# Shaping a nanobody against NifW

The target is the nitrogenase-stabilizing/protective protein NifW from Vibrio.

Target sequence: MDHIDPEEFLEDLEELSTAEAFLDYFDIDYEPELVERKHIQLLRLFQKLLSSQPARLSEYRYYHQTLSIAYRQLALGREPAFDSHGCQSCHSTECGSLTVVEEERP

Starting nanobody, numbered sequentially rather than by an antibody scheme: QVQLVESGGGLVQAGGSLRLSCAASGRTSRIFAIGWFRRAPGKEREFVATIAKPLDLQFYTDSVKGRFTISRDHAKNTVSLQMNSLRPEDTAVYYCAATTVYGPPLEEEDFHYWGQGTRVTVSA

Modelled complex:
Amino acid sequence: MDHIDPEEFLEDLEELSTAEAFLDYFDIDYEPELVERKHIQLLRLFQKLLSSQPARLSEYRYYHQTLSIAYRQLALGREPAFDSHGCQSCHSTECGSLTVVEEERP
Amino acid sequence: QVQLVESGGGLVQAGGSLRLSCAASGRTSRIFAIGWFRRAPGKEREFVATIAKPLDLQFYTDSVKGRFTISRDHAKNTVSLQMNSLRPEDTAVYYCAATTVYGPPLEEEDFHYWGQGTRVTVSA
């Protein structure tokens, strides 16, 4: 992995405006049809996750890891609700079969 | 190297709305975060809202969440603060501020470029 000057890195990100551009920049493989359909949700999830650790906003690795997580969750059809943080790390089968996140409860 | 000019301040009744604008000029490509701080009468200047590169990440102080919205106009190189449901406690001089320092965009000490301030008065 090349050393990336944080200032240059952040300037590069300024030029990116689409979900596909971000995925391409970070060299993350993706299904083009899925991203075209859900690009807004992907970017919203990416932004939400990025905001959780403001101290890391200049780190290339943080963005790469966060976008990878956001894309994986989107591809699996799992979006965390604002007031629901179910067992996302153990998604697989039963532990990951907590699919009640379509919760109408406040 | 960065100049900030605020506009949009004024007098408004409680419950009303006001939109502040901040035009940035100069070497704006180096701005990591830009936003608003305010100084109420008899108080120290406090963080209100900032928007940061990339992805226009938005940060708000708790007292304005859900009422204020910060946004960036890519075409005009401006940052706006839409202030809804205004309360008398929001009365203050509002300052546009920008930083080139990478880190949490919440600390006044990290903001090096400041506008002159625009007064917002919310009458009961």
């Amino acid at each position: 992995m090349d050393h990336i000057d944080p200032e240059e890195f952040l300037e590069d990100l300024e030029e990116l405006s689409t979900a596909e551009a971000f995925l391409d920049y970070f060299d993350i493989d993706y299904e083009p049809e899925l991203v075209e359909r859900k690009h807004i949700q992907l970017l919203r999830l990416f932004q939400k996750l990025l905001s959780s650790q403001p101290a890391r906003l200049s780190e290339y690795r943080y963005y790469h890891q966060t976008l990878s997580i956001a894309y994986r969750q989107l591809a699996l059809g799992r979006e965390p609700a604002f007031d629901s943080h179910g067992c996302q790390s153990c998604h697989s089968t039963e532990c990951g079969s907590l699919t009640v996140v379509e919760e109408e409860r406040p | 190297q960065v100049q900030l000019v605020e506009s949009g301040g004024g007098l408004v009744q409680a419950g009303g709305s006001l939109r502040l604008s901040c035009a940035a000029s100069g070497r704006t490509s180096r701005i990591f975060a830009i936003g608003w701080f305010r100084r109420a009468p008899g108080k120290e200047r406090e963080f209100v809202a900032t928007i940061a590169k990339p992805l226009d990440l938005q940060f708000y102080t708790d007292s304005v969440k859900g009422r204020f919205t910060i946004s960036r106009d890519h075409a005009k190189n401006t940052v706006s603060l839409q202030m809804n449901s205004l309360r008398p406690e929001d009365t203050a001089v509002y300052y546009c501020a920008a930083t080139t320092v990478y880190g949490p965009p919440l600390e006044e000490e990290d903001f090096h470029y400041w506008g002159q301030g625009t007064r917002v008065t919310v009458s009961a």

However plausible, the structures and binding effects described here are computed, not measured.

## The hydrophobic side of CDR2 and the neighbouring loops

Problem: In the starting nanobody, Leu55 contacts target Phe22, Phe46 and Gln47, its backbone hydrogen-bonding to Gln47, while Phe59 rests on target Pro54 and Leu57. How does Leu55→Ile + Phe59→Asn fare?

Solution: This candidate is a poorer predicted binder, with no reliable placement. Branching nearer the backbone at 55, or losing the ring at 59, may spoil the packing.

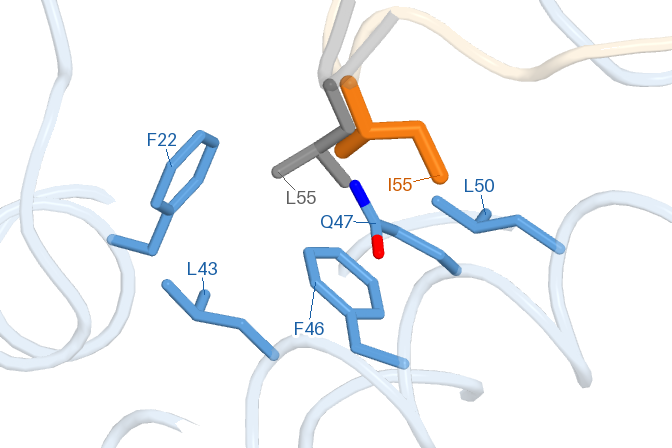
Leu55→Ile on the parent's pose near target Phe22, Phe46 and Gln47, with the old side chain gray, the new orange and target residues blue. These views use one predicted model apiece and draw its polar contacts as dashes; a bond that most other predictions lack is treated as absent in the text.

Problem: Binder Phe32 lies against target Leu10 and Leu57, and binder Pro104 against target Ala55. What follows from Phe32→Met + Pro104→Tyr?

Solution: Predicted affinity is lower, and the binding geometry is uncertain. Flexible methionine may replace a flat ring poorly, or tyrosine may crowd position 104.

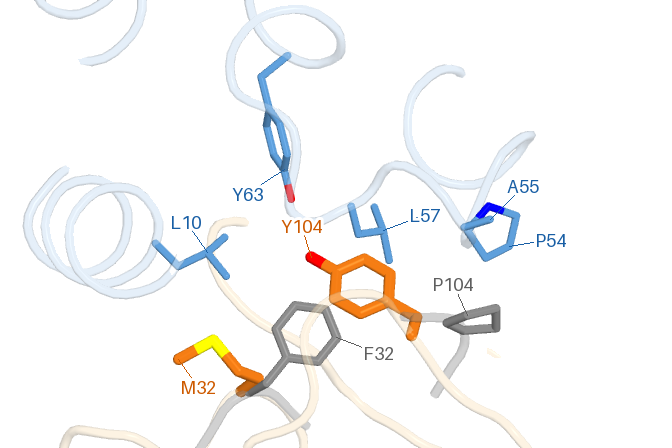
Phe32→Met + Pro104→Tyr on the parent's pose, with target Leu10, Ala55 and Leu57.

Problem: Binder Leu55 meets target Phe22, Phe46 and Gln47, and binder Leu57 meets target Gln47, Leu50 and Leu57. What does Leu55→Val + Leu57→Asp do?

Solution: It ranks worse and finds no convincing position. Valine has less reach, and burying aspartate's charge among leucines is probably costly.

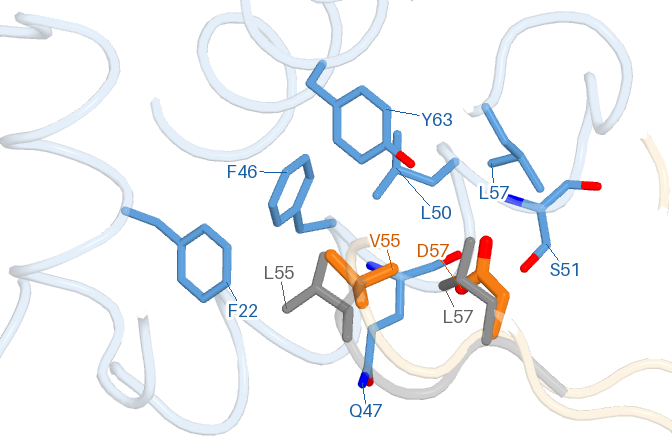
Leu55→Val + Leu57→Asp on the parent's pose, with target Phe22, Gln47, Leu50 and Leu57.

## CDR3 and the target's first helix

Problem: Binder Pro54 touches target Leu13 and Tyr63, while binder Tyr102 spans target Pro6, Glu7, Leu10 and Ser58. Where does Pro54→Ala + Tyr102→Ser rank?

Solution: About level with the parent sequence, which is kept. The binder shifts, alanine retains target Tyr63, and serine only grazes target Ser58. The contacts do not explain why so much lost packing costs so little.

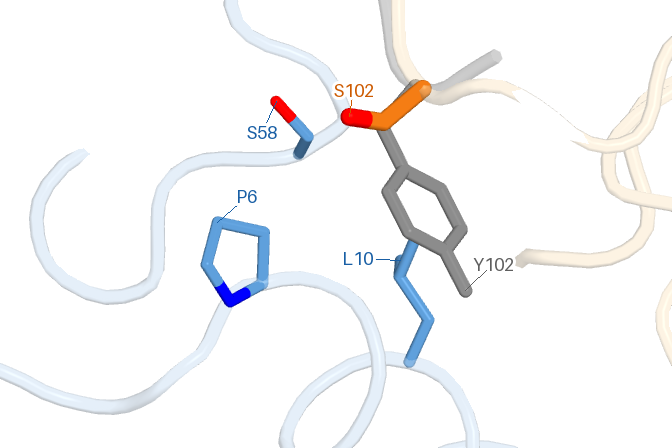
Tyr102→Ser near target Pro6, Leu10 and Ser58, with the parent laid onto the new pose.

Problem: Binder Lys53 forms a salt bridge with target Glu14, and binder Tyr102 covers the patch around target Glu7. What about Lys53→Val + Tyr102→Ile?

Solution: The candidate is inferior by the score, and its placement is unclear. Valine cannot pair with glutamate, a plausible cause, though isoleucine may also fit badly.

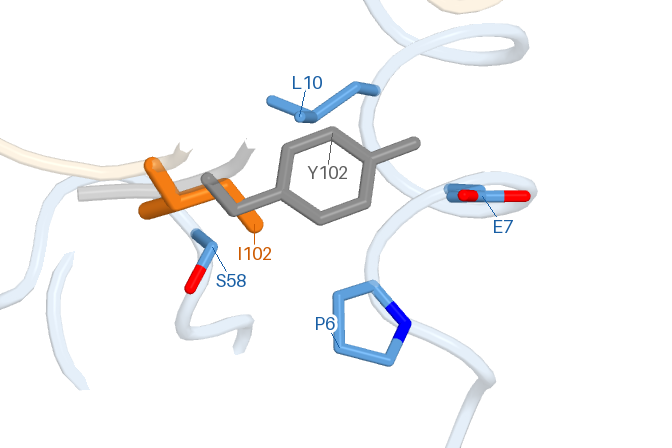
Tyr102→Ile beside target Pro6, Glu7, Leu10 and Ser58.

## Around the target loop from Pro54 to Ser58

Problem: Binder Phe59 covers target Pro54 and Leu57, and binder Gly103 just brushes the same proline. Does Phe59→Val + Gly103→Tyr help or hurt?

Solution: It ranks worse, without a dependable docking arrangement. Valine offers less surface than phenylalanine, and the loop may need glycine's flexibility.

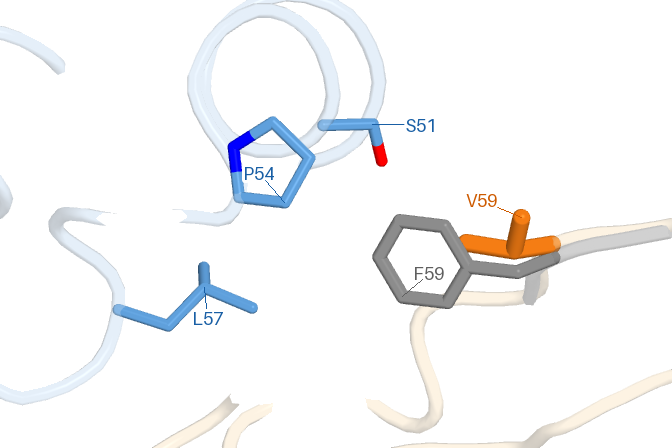
Phe59→Val on the parent's pose, with target Ser51, Pro54 and Leu57.

Problem: Binder Phe32 still sits on target Leu10 and Leu57, and binder Pro104 on target Ala55. What comes of Phe32→Tyr + Pro104→Asp?

Solution: Predicted affinity is far higher, and this becomes the parent sequence. In a shifted pose, Tyr32 lightly touches target Leu10, Leu57 and Ser58, Asp104 keeps target Ala55, and binder Pro105 gains target Pro54. Binder Leu55 loses target Phe46 and its hydrogen bond to Gln47. Removing a proline may let CDR3 settle differently, but the contacts hardly explain so large a gain, and neither mutation can take sole credit.

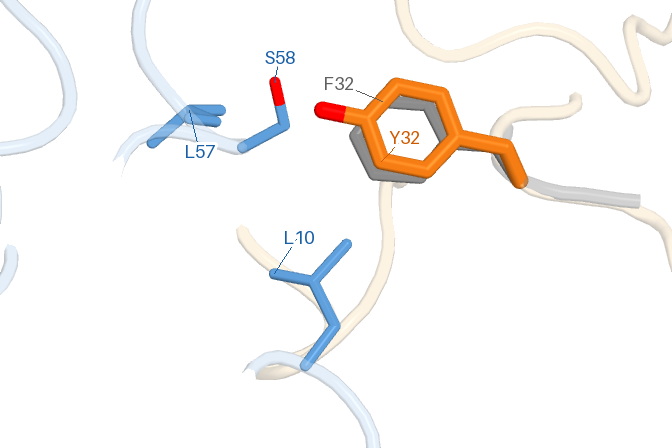
Phe32→Tyr near target Leu10, Leu57 and Ser58, with the previous parent laid onto the new pose.

Problem: Binder Leu57 nestles among target Gln47, Leu50 and Leu57, whereas binder Gln58 has no lasting partner. How does Leu57→Ser + Gln58→Tyr compare?

Solution: It is a far poorer predicted binder and cannot be placed with confidence. Small, polar serine probably leaves the target's leucines uncovered.

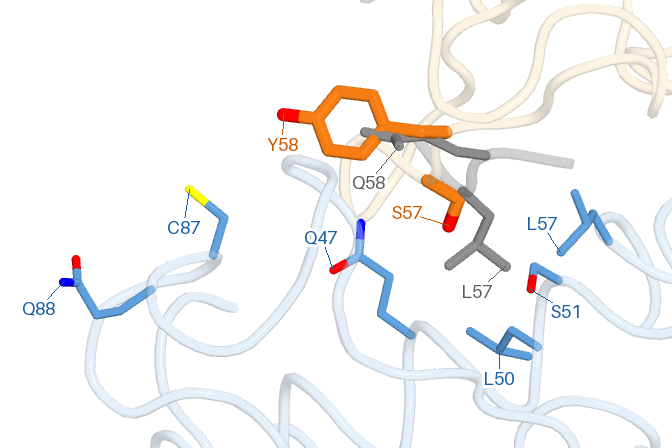
Leu57→Ser + Gln58→Tyr with target Gln47, Leu50, Ser51 and Leu57.

Problem: Binder Tyr32 skims target Leu10, Leu57 and Ser58, and binder Gln58 remains unengaged. What happens with Tyr32→Phe + Gln58→Thr?

Solution: The candidate ranks worse. Phe32 contacts target Leu57, and Thr58 finds no regular partner. This suggests that the hydroxyl at 32 is useful, although threonine could affect the shape of CDR2.

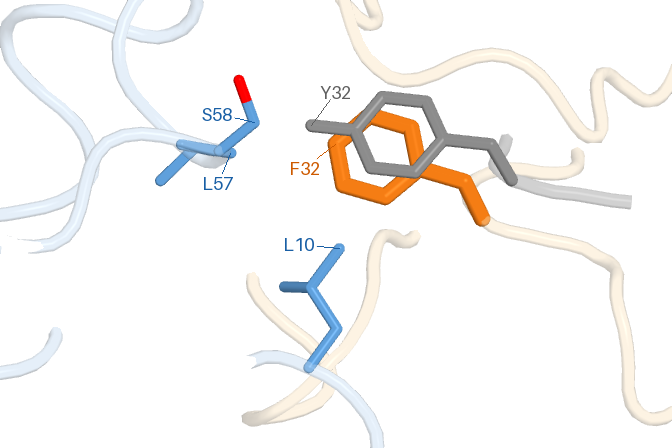
Tyr32→Phe beside target Leu10, Leu57 and Ser58.

## The acidic helix face and its surroundings

Problem: Binder Gln58 holds no consistent contact, while binder Tyr102 lies across target Pro6, Glu7, Leu10 and Ser58. What is the effect of Gln58→Leu + Tyr102→Asp?

Solution: Predicted affinity is far lower, with no trustworthy pose. Serine was tolerated at 102 in an earlier pairing, so repulsion between aspartate and target Glu7 may matter more than the missing ring.

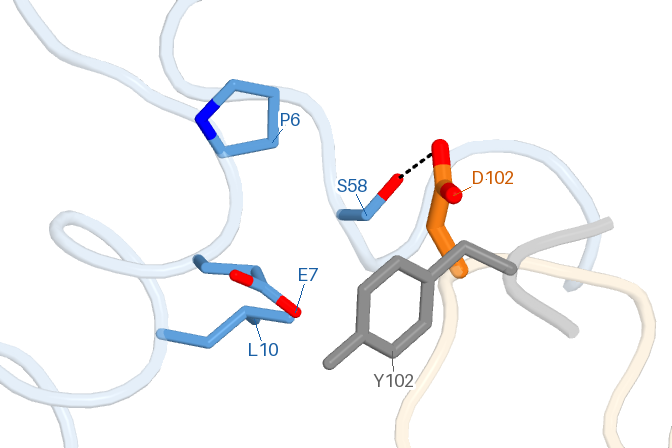
Tyr102→Asp with target Pro6, Glu7, Leu10 and Ser58.

Problem: Binder Lys53 now leans on target Glu14 without a salt bridge, and binder Pro54 touches target Leu10, Leu13, Glu14 and Tyr63. How does Lys53→Arg + Pro54→Met fare?

Solution: Superior by the score, it becomes the parent sequence. The binder shifts, with Arg53 forming salt bridges to target Glu7 and Glu14 and resting on Leu10, while Met54 keeps target Leu10 and Tyr63. Binder Tyr32 gains a hydrogen bond to the backbone of target Ser58, and binder Tyr102 one to target Glu7. Arginine's long reach and broad charged group plausibly suit the spacing of these glutamates.

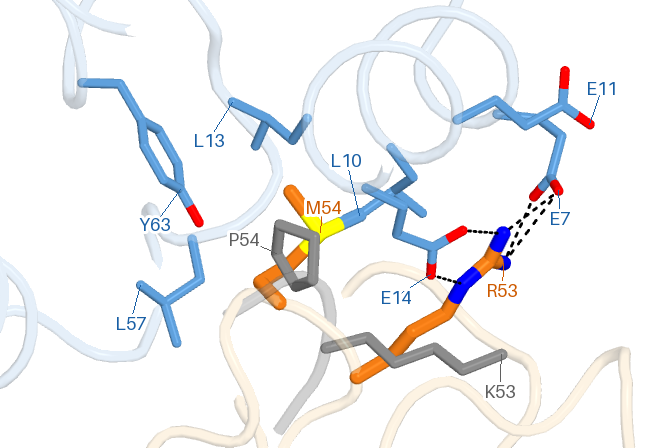
Lys53→Arg + Pro54→Met with target Glu7, Leu10, Glu14 and Tyr63.

Problem: Binder Arg53 links target Glu7 and Glu14, and binder Gln58 grazes target Ser97. Where does Arg53→His + Gln58→Asn land?

Solution: It ranks far worse, and its orientation is unresolved. Histidine, shorter and mostly uncharged at neutral pH, is unlikely to sustain the salt bridges.

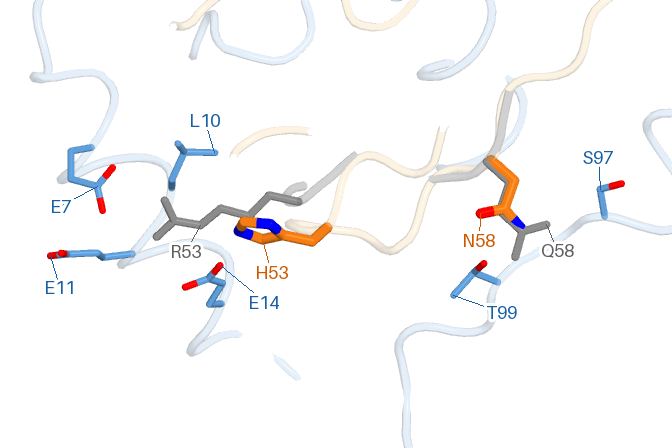
Arg53→His + Gln58→Asn on the parent's pose, with target Glu7, Glu14 and Ser97.

Problem: Binder Leu55 now touches target Phe22, while binder Tyr102 covers its usual patch and hydrogen-bonds to target Glu7. What does Leu55→Val + Tyr102→Phe bring?

Solution: A much poorer predicted binder results, with no settled placement. Valine may fall short of target Phe22, and phenylalanine lacks the hydroxyl that this parent uses. Either could be responsible.

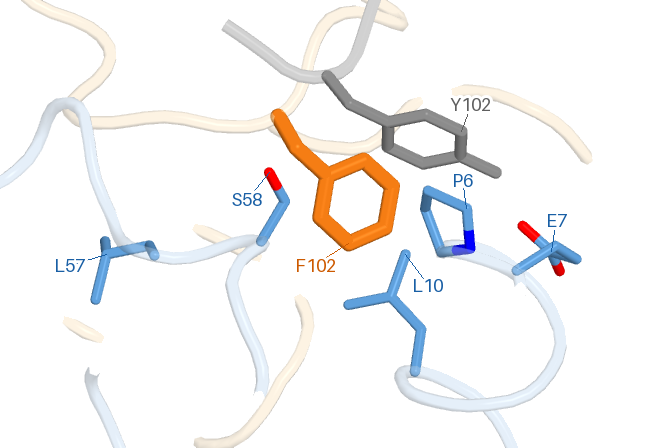
Tyr102→Phe on the parent's pose, with target Pro6, Glu7, Leu10 and Ser58.

Problem: Binder Arg53 engages target Glu7, Leu10 and Glu14, whereas binder Val101 has no persistent contact. How does Arg53→Lys + Val101→Thr compare?

Solution: Predicted affinity is lower. Lys53 pairs only with target Glu14, Thr101 stays unengaged, and binder Tyr102 loses its hydrogen bond to target Glu7. Arginine's shape seems to matter beyond its charge, although threonine's share is unknown.

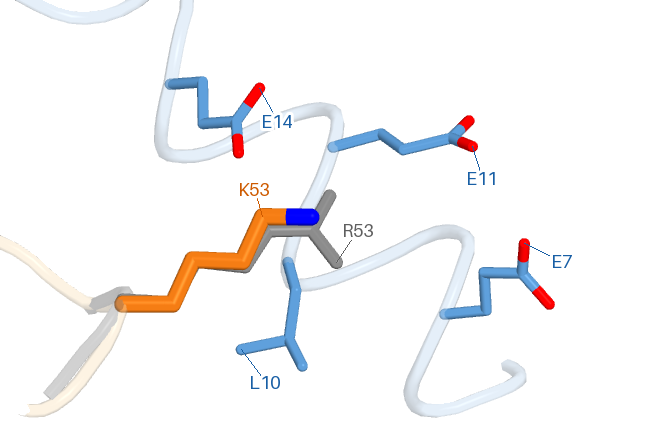
Arg53→Lys beside target Glu7, Leu10, Glu11 and Glu14.

## Contacts across the helices and the target loop

Problem: Binder Tyr102 donates a hydrogen bond to target Glu7, and binder Asp104 sits against target Ala55. What follows from Tyr102→Phe + Asp104→Glu?

Solution: The candidate is far inferior by the score, and no clear binding mode emerges. Both candidates carrying Phe102 fare badly, which hints that the hydroxyl matters in this parent, but the longer glutamate could also be a poor fit.

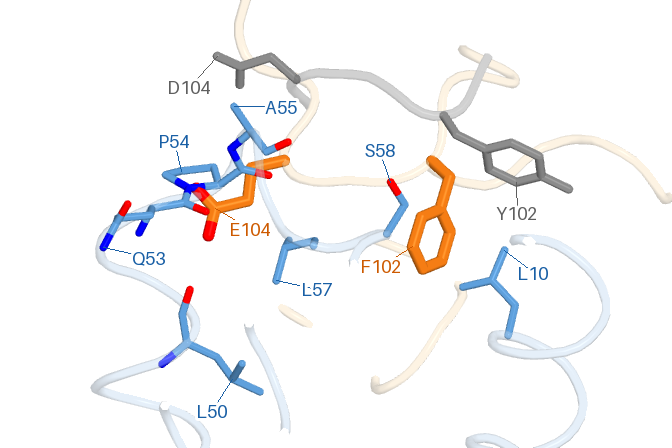
Tyr102→Phe + Asp104→Glu on the parent's pose, with target Leu10, Ala55 and Ser58.

Problem: Binder Tyr32 contacts target Leu10 and hydrogen-bonds to the Ser58 backbone, while binder Phe59 covers target Ser51, Pro54 and Leu57. Does Tyr32→Leu + Phe59→Tyr help or hurt?

Solution: It ranks far worse, leaving the contacts uncertain. Leucine cannot supply the side-chain hydrogen bond, and an added hydroxyl at 59 may crowd the target loop.

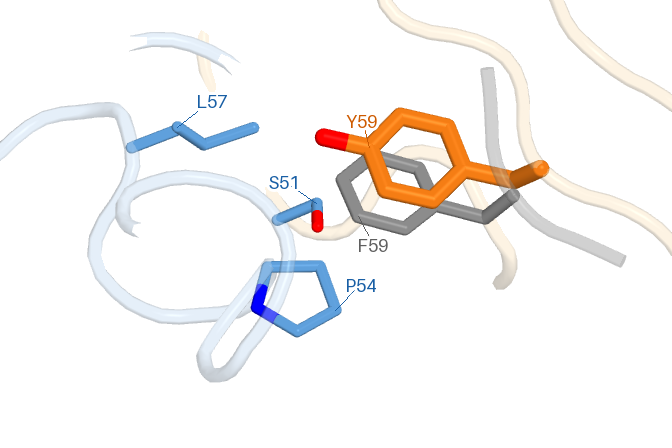
Phe59→Tyr with target Ser51, Pro54 and Leu57.

Problem: Binder Met54 rests on target Leu10 and Tyr63, and binder Val101 still lacks a regular partner. What happens with Met54→Pro + Val101→Asn?

Solution: This is a better predicted binder and becomes the parent sequence. As the pose adjusts, binder Pro54 touches target Leu10, Leu13, Glu14 and Tyr63, and binder Arg30 reaches target Glu7. Asn101 makes no lasting contact. Proline may brace CDR2 against the helix, though asparagine could contribute indirectly.

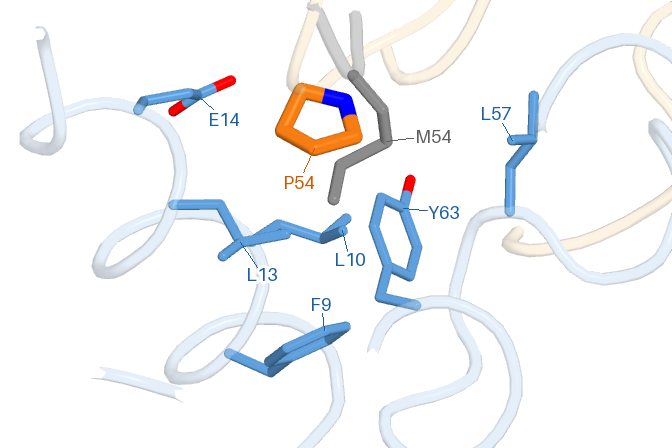
Met54→Pro among target Leu10, Leu13, Glu14 and Tyr63.

Problem: Binder Pro54 sits among target Leu10, Leu13, Glu14 and Tyr63, and binder Leu106 touches the target's own Pro54. What comes of Pro54→Met + Leu106→Trp?

Solution: Predicted affinity is far lower, so the parent sequence stays. The binder docks differently, with Met54 on target Phe22, Phe46 and Gln47, and Trp106 on target Arg44, Asp83 and His85. Since an earlier parent accommodates methionine, bulky tryptophan is the likelier cause, though it is not tested alone.

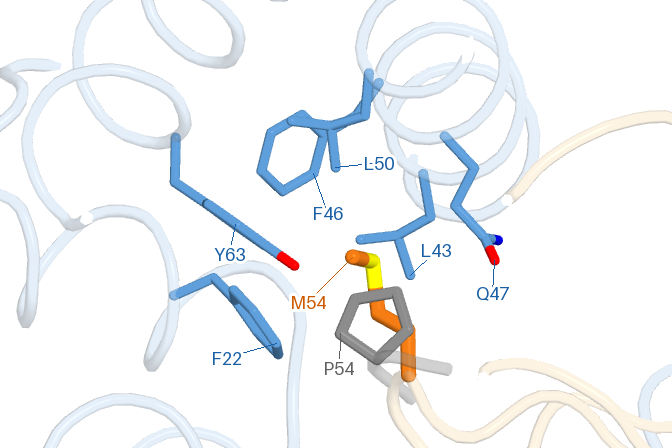
Pro54→Met near target Phe22, Phe46 and Gln47, with the parent laid onto the new pose.

## What NifW wants from a binder

The best design carries Phe32→Tyr + Lys53→Arg + Val101→Asn + Pro104→Asp. It ranks far better than the start, and its interface is predicted with confidence.

Final sequence: QVQLVESGGGLVQAGGSLRLSCAASGRTSRIYAIGWFRRAPGKEREFVATIARPLDLQFYTDSVKGRFTISRDHAKNTVSLQMNSLRPEDTAVYYCAATTNYGDPLEEEDFHYWGQGTRVTVSA

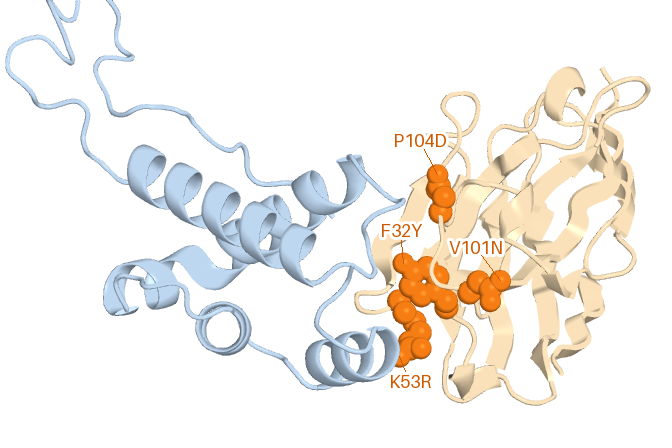
The final complex, with the target pale blue, the binder pale orange and side chains that differ from the start as orange spheres.

Because the mutations come in pairs, preferences at single positions are inferences. Along the acidic helix, the predictions favor arginine at binder position 53, bridging target Glu7 and Glu14, with compact proline at 54 against target Leu10, Leu13 and Tyr63. They favor tyrosines at 32 and 102, both covering target Leu10 and Ser58, the latter also hydrogen-bonding to Glu7.

The nonpolar patches are best served by binder Leu55 on target Phe22, binder Leu57 on target Leu50 and Leu57, and binder Phe59 over target Pro54. Binder Asp104, Pro105 and Leu106 line the target loop at Pro54 and Ala55.

The predictions disfavor candidates with valine or isoleucine at binder position 55, small polar residues at 57, substitutes for Arg53 or Phe59, aspartate or phenylalanine at 102, or added bulk at 103, 104 or 106.